Biochemist: The site on this pentapeptide repeat-containing protein from Chryseobacterium is mostly strand surface, with greasy side chains beside charged and polar ones. How can an antibody Fv cover the former while satisfying the latter?

The target: MENRFNLYSAIREKSNYTAEDLPGFNETEFNNLVIRSLNLDDLISVKSRYSHVEFNGTSLYSAYFVQTSFQECIFQNVDFTKSNLNNTSFTLCSFISCSFASAEIMGAEITACSFRKCNFKDIIFCDNIIHDTQFEITDHSFSVINDNTEKNVVWLFDQKI

The starting Fv: VH: EVKLVESGGDLVKPGGSLKLSCAASGFSFGFYWMSWVRQTPDKRLEWVATILFGSDDTYYPDSVKGRFTISRDNAKNTLYLQIDSLKSEDTAIYFCARLFVSSPMEYWGQGTSVTVSS VL: DIVMTQSPATLSVTPGDRVSLSCRASQTIDKRLHWYQQKSHESPRLLIKFVNHLESGIPSRFSGSGSGSDFTLSINSVEPEDVGVYYCQNNKDDQYTFGGGTKLEIK

Structural biologist: All structures and outcomes here are computed, and none has been checked by experiment. Numbering is sequential along each chain. Antibody residues carry VH or VL; the rest are the target's.

Biochemist: What does VL phenylalanine 50 to glutamate do?

Structural biologist: The ring, in CDR-L2, rests on Gln134 and Val154. The replacement is predicted to diminish binding sharply, and no reliable pose emerges. A carboxylate probably makes a poor cover for valine.

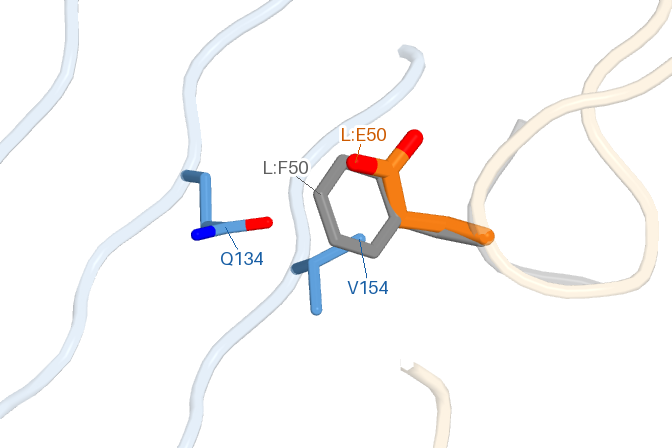
VL phenylalanine 50 to glutamate near Gln134 and Val154, with the old side chain gray, the new orange and the target blue. The close-ups each come from a single predicted structure, whose polar contacts are dashed; the text counts only contacts that most of the models share.

Biochemist: And VH phenylalanine 53 to leucine with VH serine 102 to tyrosine?

Structural biologist: The phenylalanine, in CDR-H2, covers Ile74 and Ile96. The serine, in CDR-H3, hydrogen-bonds to Arg116 and, through its backbone, Gln134. This variant scores far below the start. Its placement is uncertain, and either replacement could be responsible.

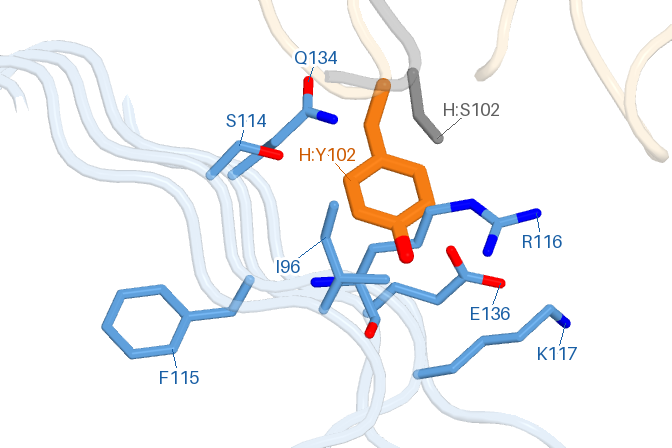
VH serine 102 to tyrosine, overlaid on the earlier pose near Ser114, Arg116 and Gln134.

Biochemist: What about VH phenylalanine 53 to leucine alone?

Structural biologist: Giving up that ring over the isoleucines is computed to be highly unfavorable by itself, again without a dependable pose. Leucine is hydrophobic too, so breadth or shape seems to matter.

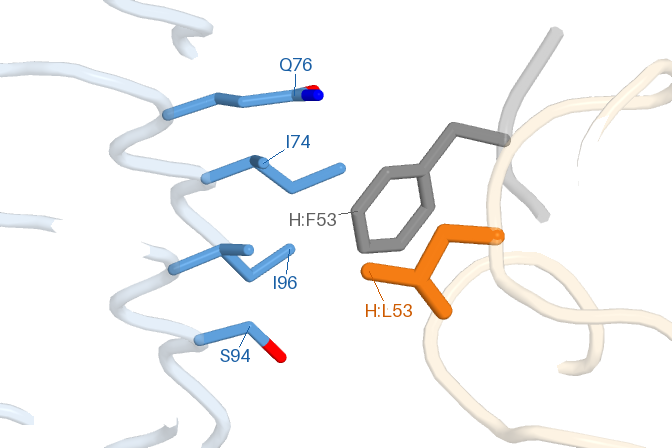
VH phenylalanine 53 to leucine near Ile74 and Ile96.

Biochemist: Suppose we take VL phenylalanine 50 to threonine?

Structural biologist: This also removes the ring from Gln134 and Val154. It scores far below the start, with no settled docking. Since a neutral residue fares badly too, lost aromatic surface may explain both results here.

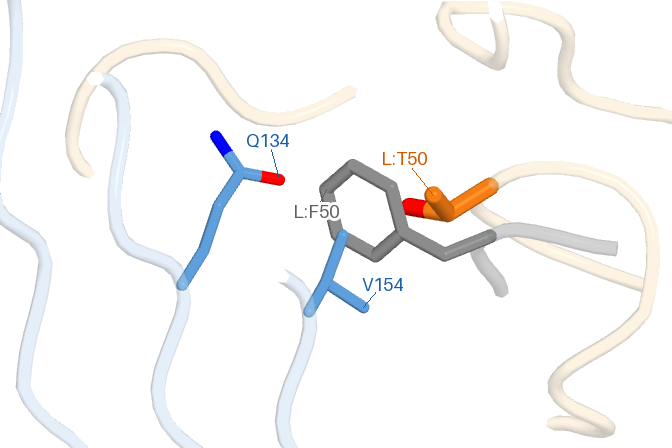
VL phenylalanine 50 to threonine near Gln134 and Val154.

Biochemist: How about VH phenylalanine 31 to isoleucine?

Structural biologist: This CDR-H1 ring touches His52, Glu72, Cys73 and Ile74. The replacement is predicted to boost binding greatly, giving the best design so far. Isoleucine keeps the Glu72 contact. Fewer contacts don't explain the gain, though a smaller side chain may seat more easily.

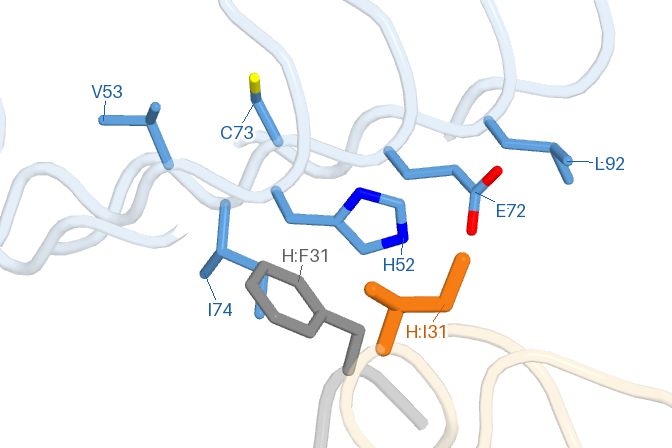
VH phenylalanine 31 to isoleucine near His52, Glu72, Cys73 and Ile74.

Biochemist: On that background, VL arginine 32 to asparagine?

Structural biologist: The arginine, in CDR-L1, forms a salt bridge with Glu136 and leans on Leu156. Asparagine is computed to be very unfavorable, leaving the pose unresolved. It may be too short to reach the glutamate.

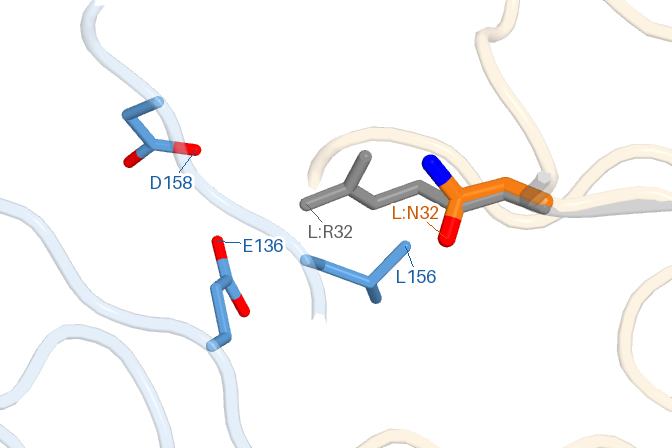
VL arginine 32 to asparagine, overlaid on the earlier pose near Glu136 and Leu156.

Biochemist: What of VH phenylalanine 100 to tryptophan with VL arginine 32 to tyrosine?

Structural biologist: The CDR-H3 phenylalanine lies against Leu92, Cys93, Cys113 and Ser114, while the arginine pairs with Glu136. The variant scores above the best design so far, and both replacements carry forward. Tryptophan covers the same patch, tyrosine hydrogen-bonds to Glu136 while touching Leu156, and VH Ser103 gains a hydrogen bond to Gln134. That polar pairing may help, but the credit can't be divided.

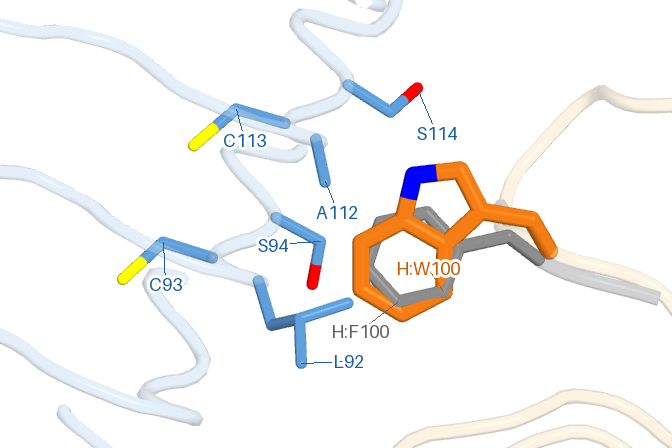
VH phenylalanine 100 to tryptophan near Leu92, Cys93, Cys113 and Ser114.

Biochemist: Then VH tryptophan 100 to lysine with VH serine 103 to glycine?

Structural biologist: Those provide the ring on the cysteine patch and the bond to Gln134. Together the replacements are predicted to diminish binding severely. Lysine merely grazes Ala112, Ser114 and Asp132, glycine hardly meets Gln134, and VH Val101 leaves Ser94. Lost packing and the lost bond could both contribute.

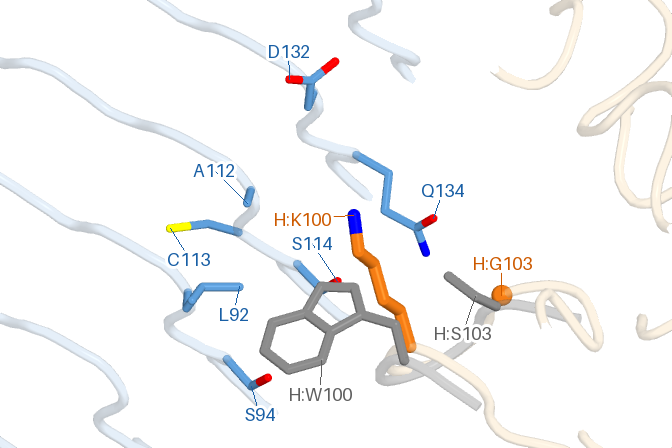
VH tryptophan 100 to lysine and VH serine 103 to glycine near Ala112, Ser114, Asp132 and Gln134.

Biochemist: And VH serine 102 to glutamate?

Structural biologist: The serine touches and hydrogen-bonds to Arg116. Glutamate scores far below the best design so far. It still touches Arg116, but makes no salt bridge and brings its charge near Glu136. Its length may position the carboxylate badly.

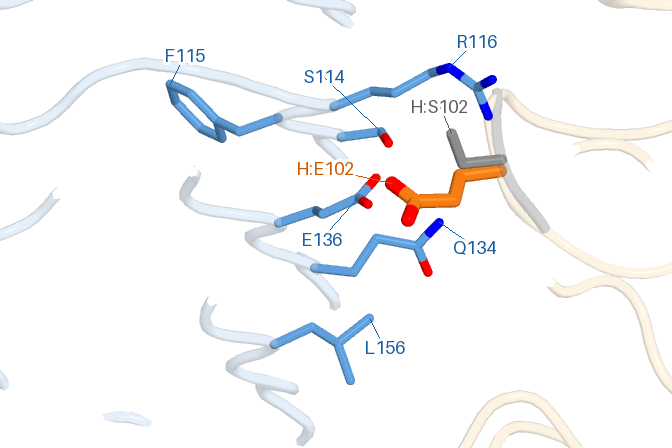
VH serine 102 to glutamate near Arg116 and Glu136.

Biochemist: Take a combination: VH tyrosine 32 to aspartate, VH tryptophan 100 to tyrosine, VH serine 102 to valine and VL tyrosine 32 to serine.

Structural biologist: In order, the old residues brush Leu92, cover the cysteine patch, bond to Arg116 and bond to Glu136. The set is computed to be strongly unfavorable. With no credible pose and so many changes, the cause is unclear.

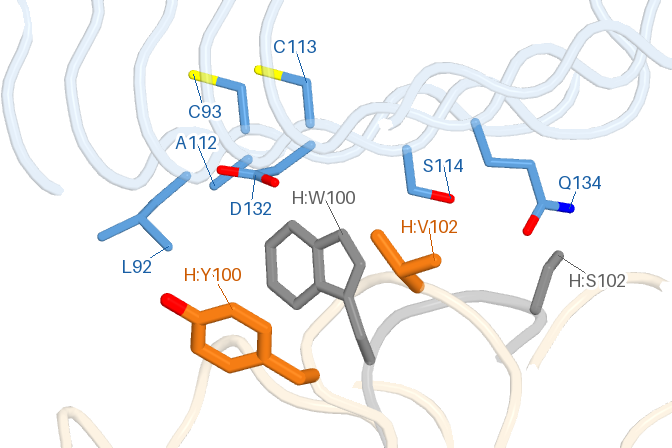
VH tryptophan 100 to tyrosine and VH serine 102 to valine near Cys93, Cys113, Ser114 and Gln134.

Biochemist: What if we revert VL tyrosine 32 to arginine?

Structural biologist: The tyrosine engages Glu136 and Leu156. Reversion is predicted to diminish binding greatly. Arginine regains its salt bridge and bonds to Gln159, but the Leu156 contact goes, as do VH Val101's contact with Ser94 and VH Ser103's bond to Gln134. In this background, tyrosine may help CDR-H3 settle.

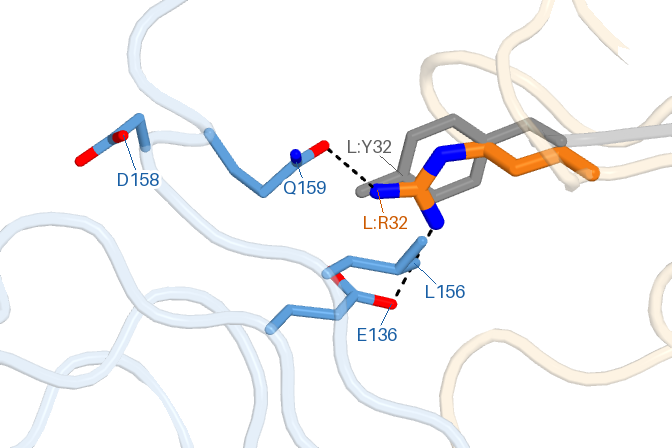
VL tyrosine 32 to arginine near Glu136, Leu156 and Gln159.

Biochemist: How does VH isoleucine 31 to glycine fare with VL aspartate 94 to leucine?

Structural biologist: The isoleucine now meets Glu72 and Ile74, and the CDR-L3 aspartate forms a salt bridge with Arg116. The pair scores far below the best design so far, without a trustworthy pose. Either lost packing or lost charge pairing could account for it.

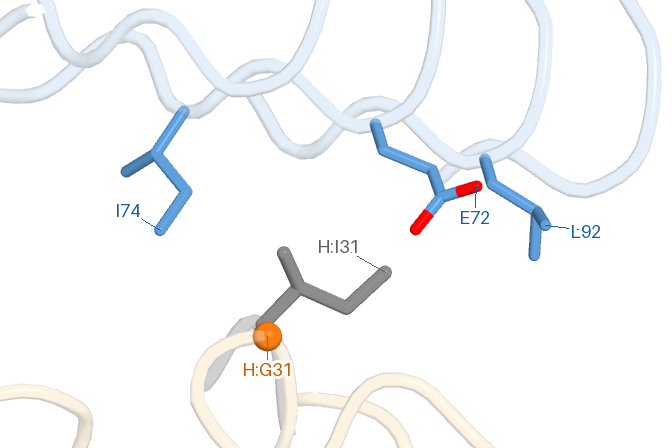
VH isoleucine 31 to glycine, overlaid on the earlier pose near Glu72 and Ile74.

Biochemist: And VH valine 101 to leucine?

Structural biologist: This CDR-H3 valine nestles among Ser94, Ile96, Ser114 and Arg116, its backbone bonding to Ser114 and Gln134. Leucine is computed to be very unfavorable, and no clear pose results. Its extra length may push that backbone away.

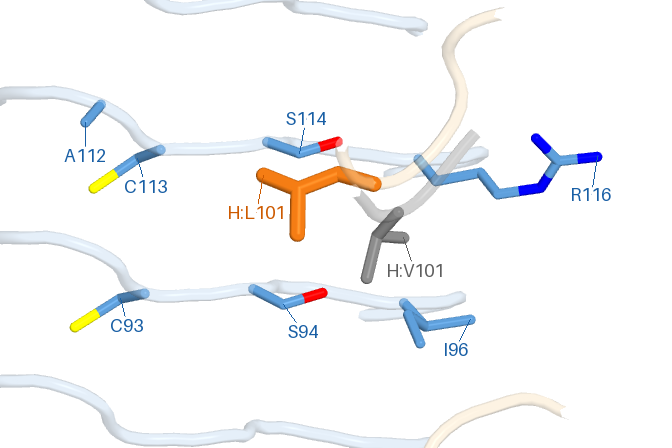
VH valine 101 to leucine near Ser94, Ile96, Ser114 and Arg116.

Biochemist: Consider VH aspartate 57 to glutamate, VH serine 102 to aspartate, VL tyrosine 32 to arginine and VL histidine 53 to glutamine.

Structural biologist: The aspartate has no steady target contact, the serine bonds to Arg116, the tyrosine engages Glu136 and Leu156, and the CDR-L2 histidine touches Val154. The combination is predicted to boost binding and becomes the best design so far.

VH Asp102 forms a salt bridge with Arg116 and hydrogen-bonds to Ser114 and Gln134, despite nearby Glu136. VL Arg32 pairs with Glu136, VL Gln53 meets Asn152, and VH Glu57 remains unengaged. VH Trp100 adds Ala112 and VL Lys31 bonds to the Trp155 backbone, while VH Phe53 and VH Val101 leave Ile96, the valine also leaving Ser94. No replacement earns individual credit, but the arginine's effect seems to depend on context.

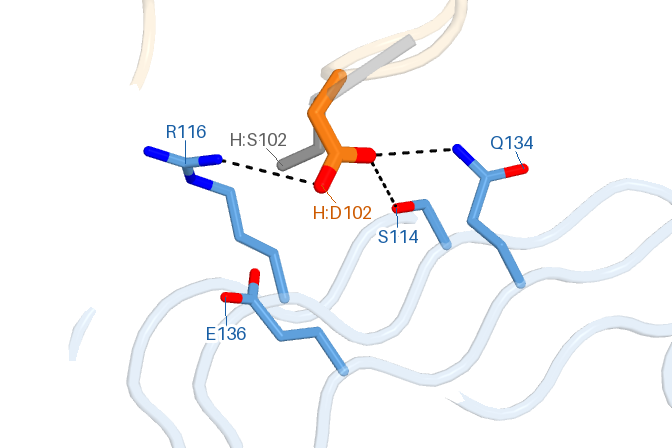
VH serine 102 to aspartate near Ser114, Arg116, Gln134 and Glu136.

Biochemist: From there, VH tryptophan 100 to aspartate?

Structural biologist: The ring spans Leu92, Cys93, Ala112, Cys113 and Ser114. Aspartate scores far lower, with no convincing pose. A small charged group probably cannot cover this largely nonpolar patch.

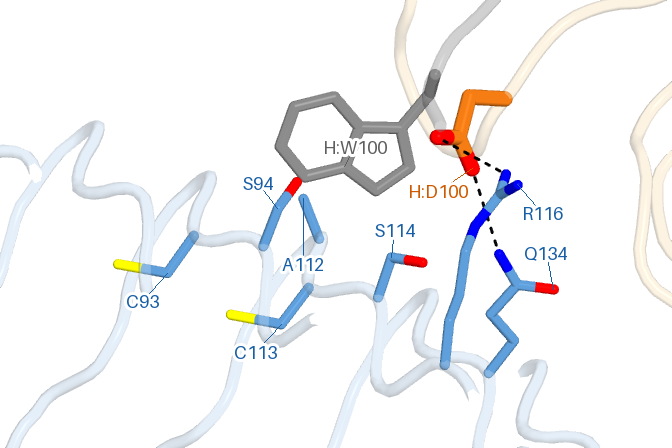
VH tryptophan 100 to aspartate near Cys93, Ala112, Cys113 and Ser114.

Biochemist: What about VH aspartate 102 to alanine?

Structural biologist: The aspartate engages Arg116, Ser114 and Gln134. Alanine scores about level, so aspartate stays. Alanine just touches Arg116 and VL Lys31 loses its Trp155 bond, but the Ile96 and Ser94 contacts return. Restored packing may offset the lost bonds, and small size seems more important here than charge.

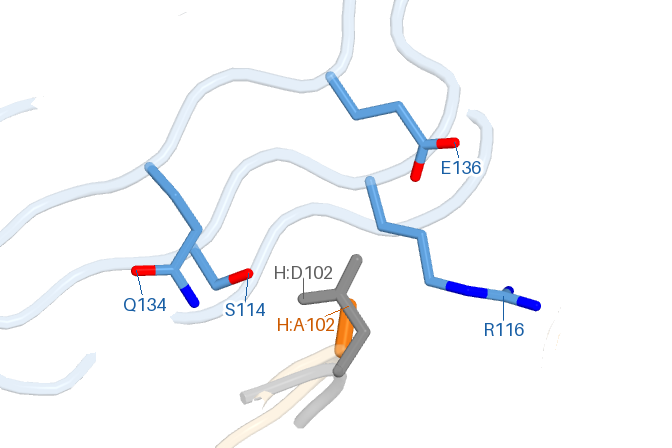
VH aspartate 102 to alanine near Ser114, Arg116, Gln134 and Glu136.

Biochemist: And VH serine 103 to alanine with VL arginine 32 to tyrosine?

Structural biologist: The serine bonds to Gln134 and the arginine pairs with Glu136. This variant is predicted to diminish binding sharply, and its pose is indeterminate. Tyrosine suited an earlier background, so the missing serine hydroxyl is a suspect, but neither change is isolated.

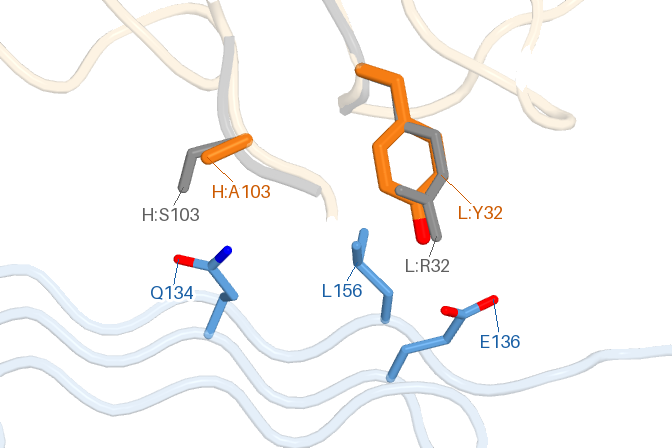
VL arginine 32 to tyrosine and VH serine 103 to alanine, overlaid on the earlier pose near Gln134, Glu136 and Leu156.

Biochemist: Which design is best overall?

Structural biologist: The one with VH Ile31, VH Glu57, VH Trp100, VH Asp102 and VL Gln53, and with VL Arg32 restored. It scores far above the start, with a confidently predicted interface.

Its sequence: VH: EVKLVESGGDLVKPGGSLKLSCAASGFSFGIYWMSWVRQTPDKRLEWVATILFGSDETYYPDSVKGRFTISRDNAKNTLYLQIDSLKSEDTAIYFCARLWVDSPMEYWGQGTSVTVSS VL: DIVMTQSPATLSVTPGDRVSLSCRASQTIDKRLHWYQQKSHESPRLLIKFVNQLESGIPSRFSGSGSGSDFTLSINSVEPEDVGVYYCQNNKDDQYTFGGGTKLEIK

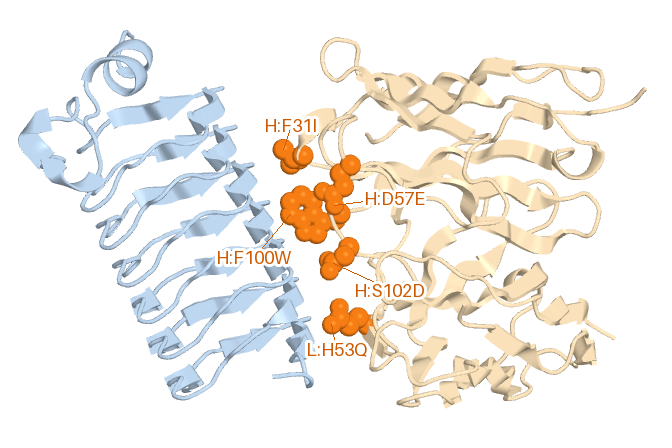
The final complex, target pale blue and binder pale orange, with side chains that differ from the start as orange spheres.

Biochemist: So what does this target want?

Structural biologist: The predictions favor aromatic rings at VH 53 over Ile74, VH 100 over Leu92 and the cysteines, and VL 50 over Gln134 and Val154. They favor compact side chains nearby: isoleucine at VH 31, valine at VH 101, and a small residue at VH 102 beside Arg116. Glu136 suits a long hydrogen-bond donor at VL 32, arginine or tyrosine depending on context. VH Ser103 on Gln134 and VL Asp94 on Arg116 look worth keeping, though neither is replaced alone. Avoid trading those rings for small or charged residues, lengthening VH 101, placing glutamate at VH 102, or shortening VL 32.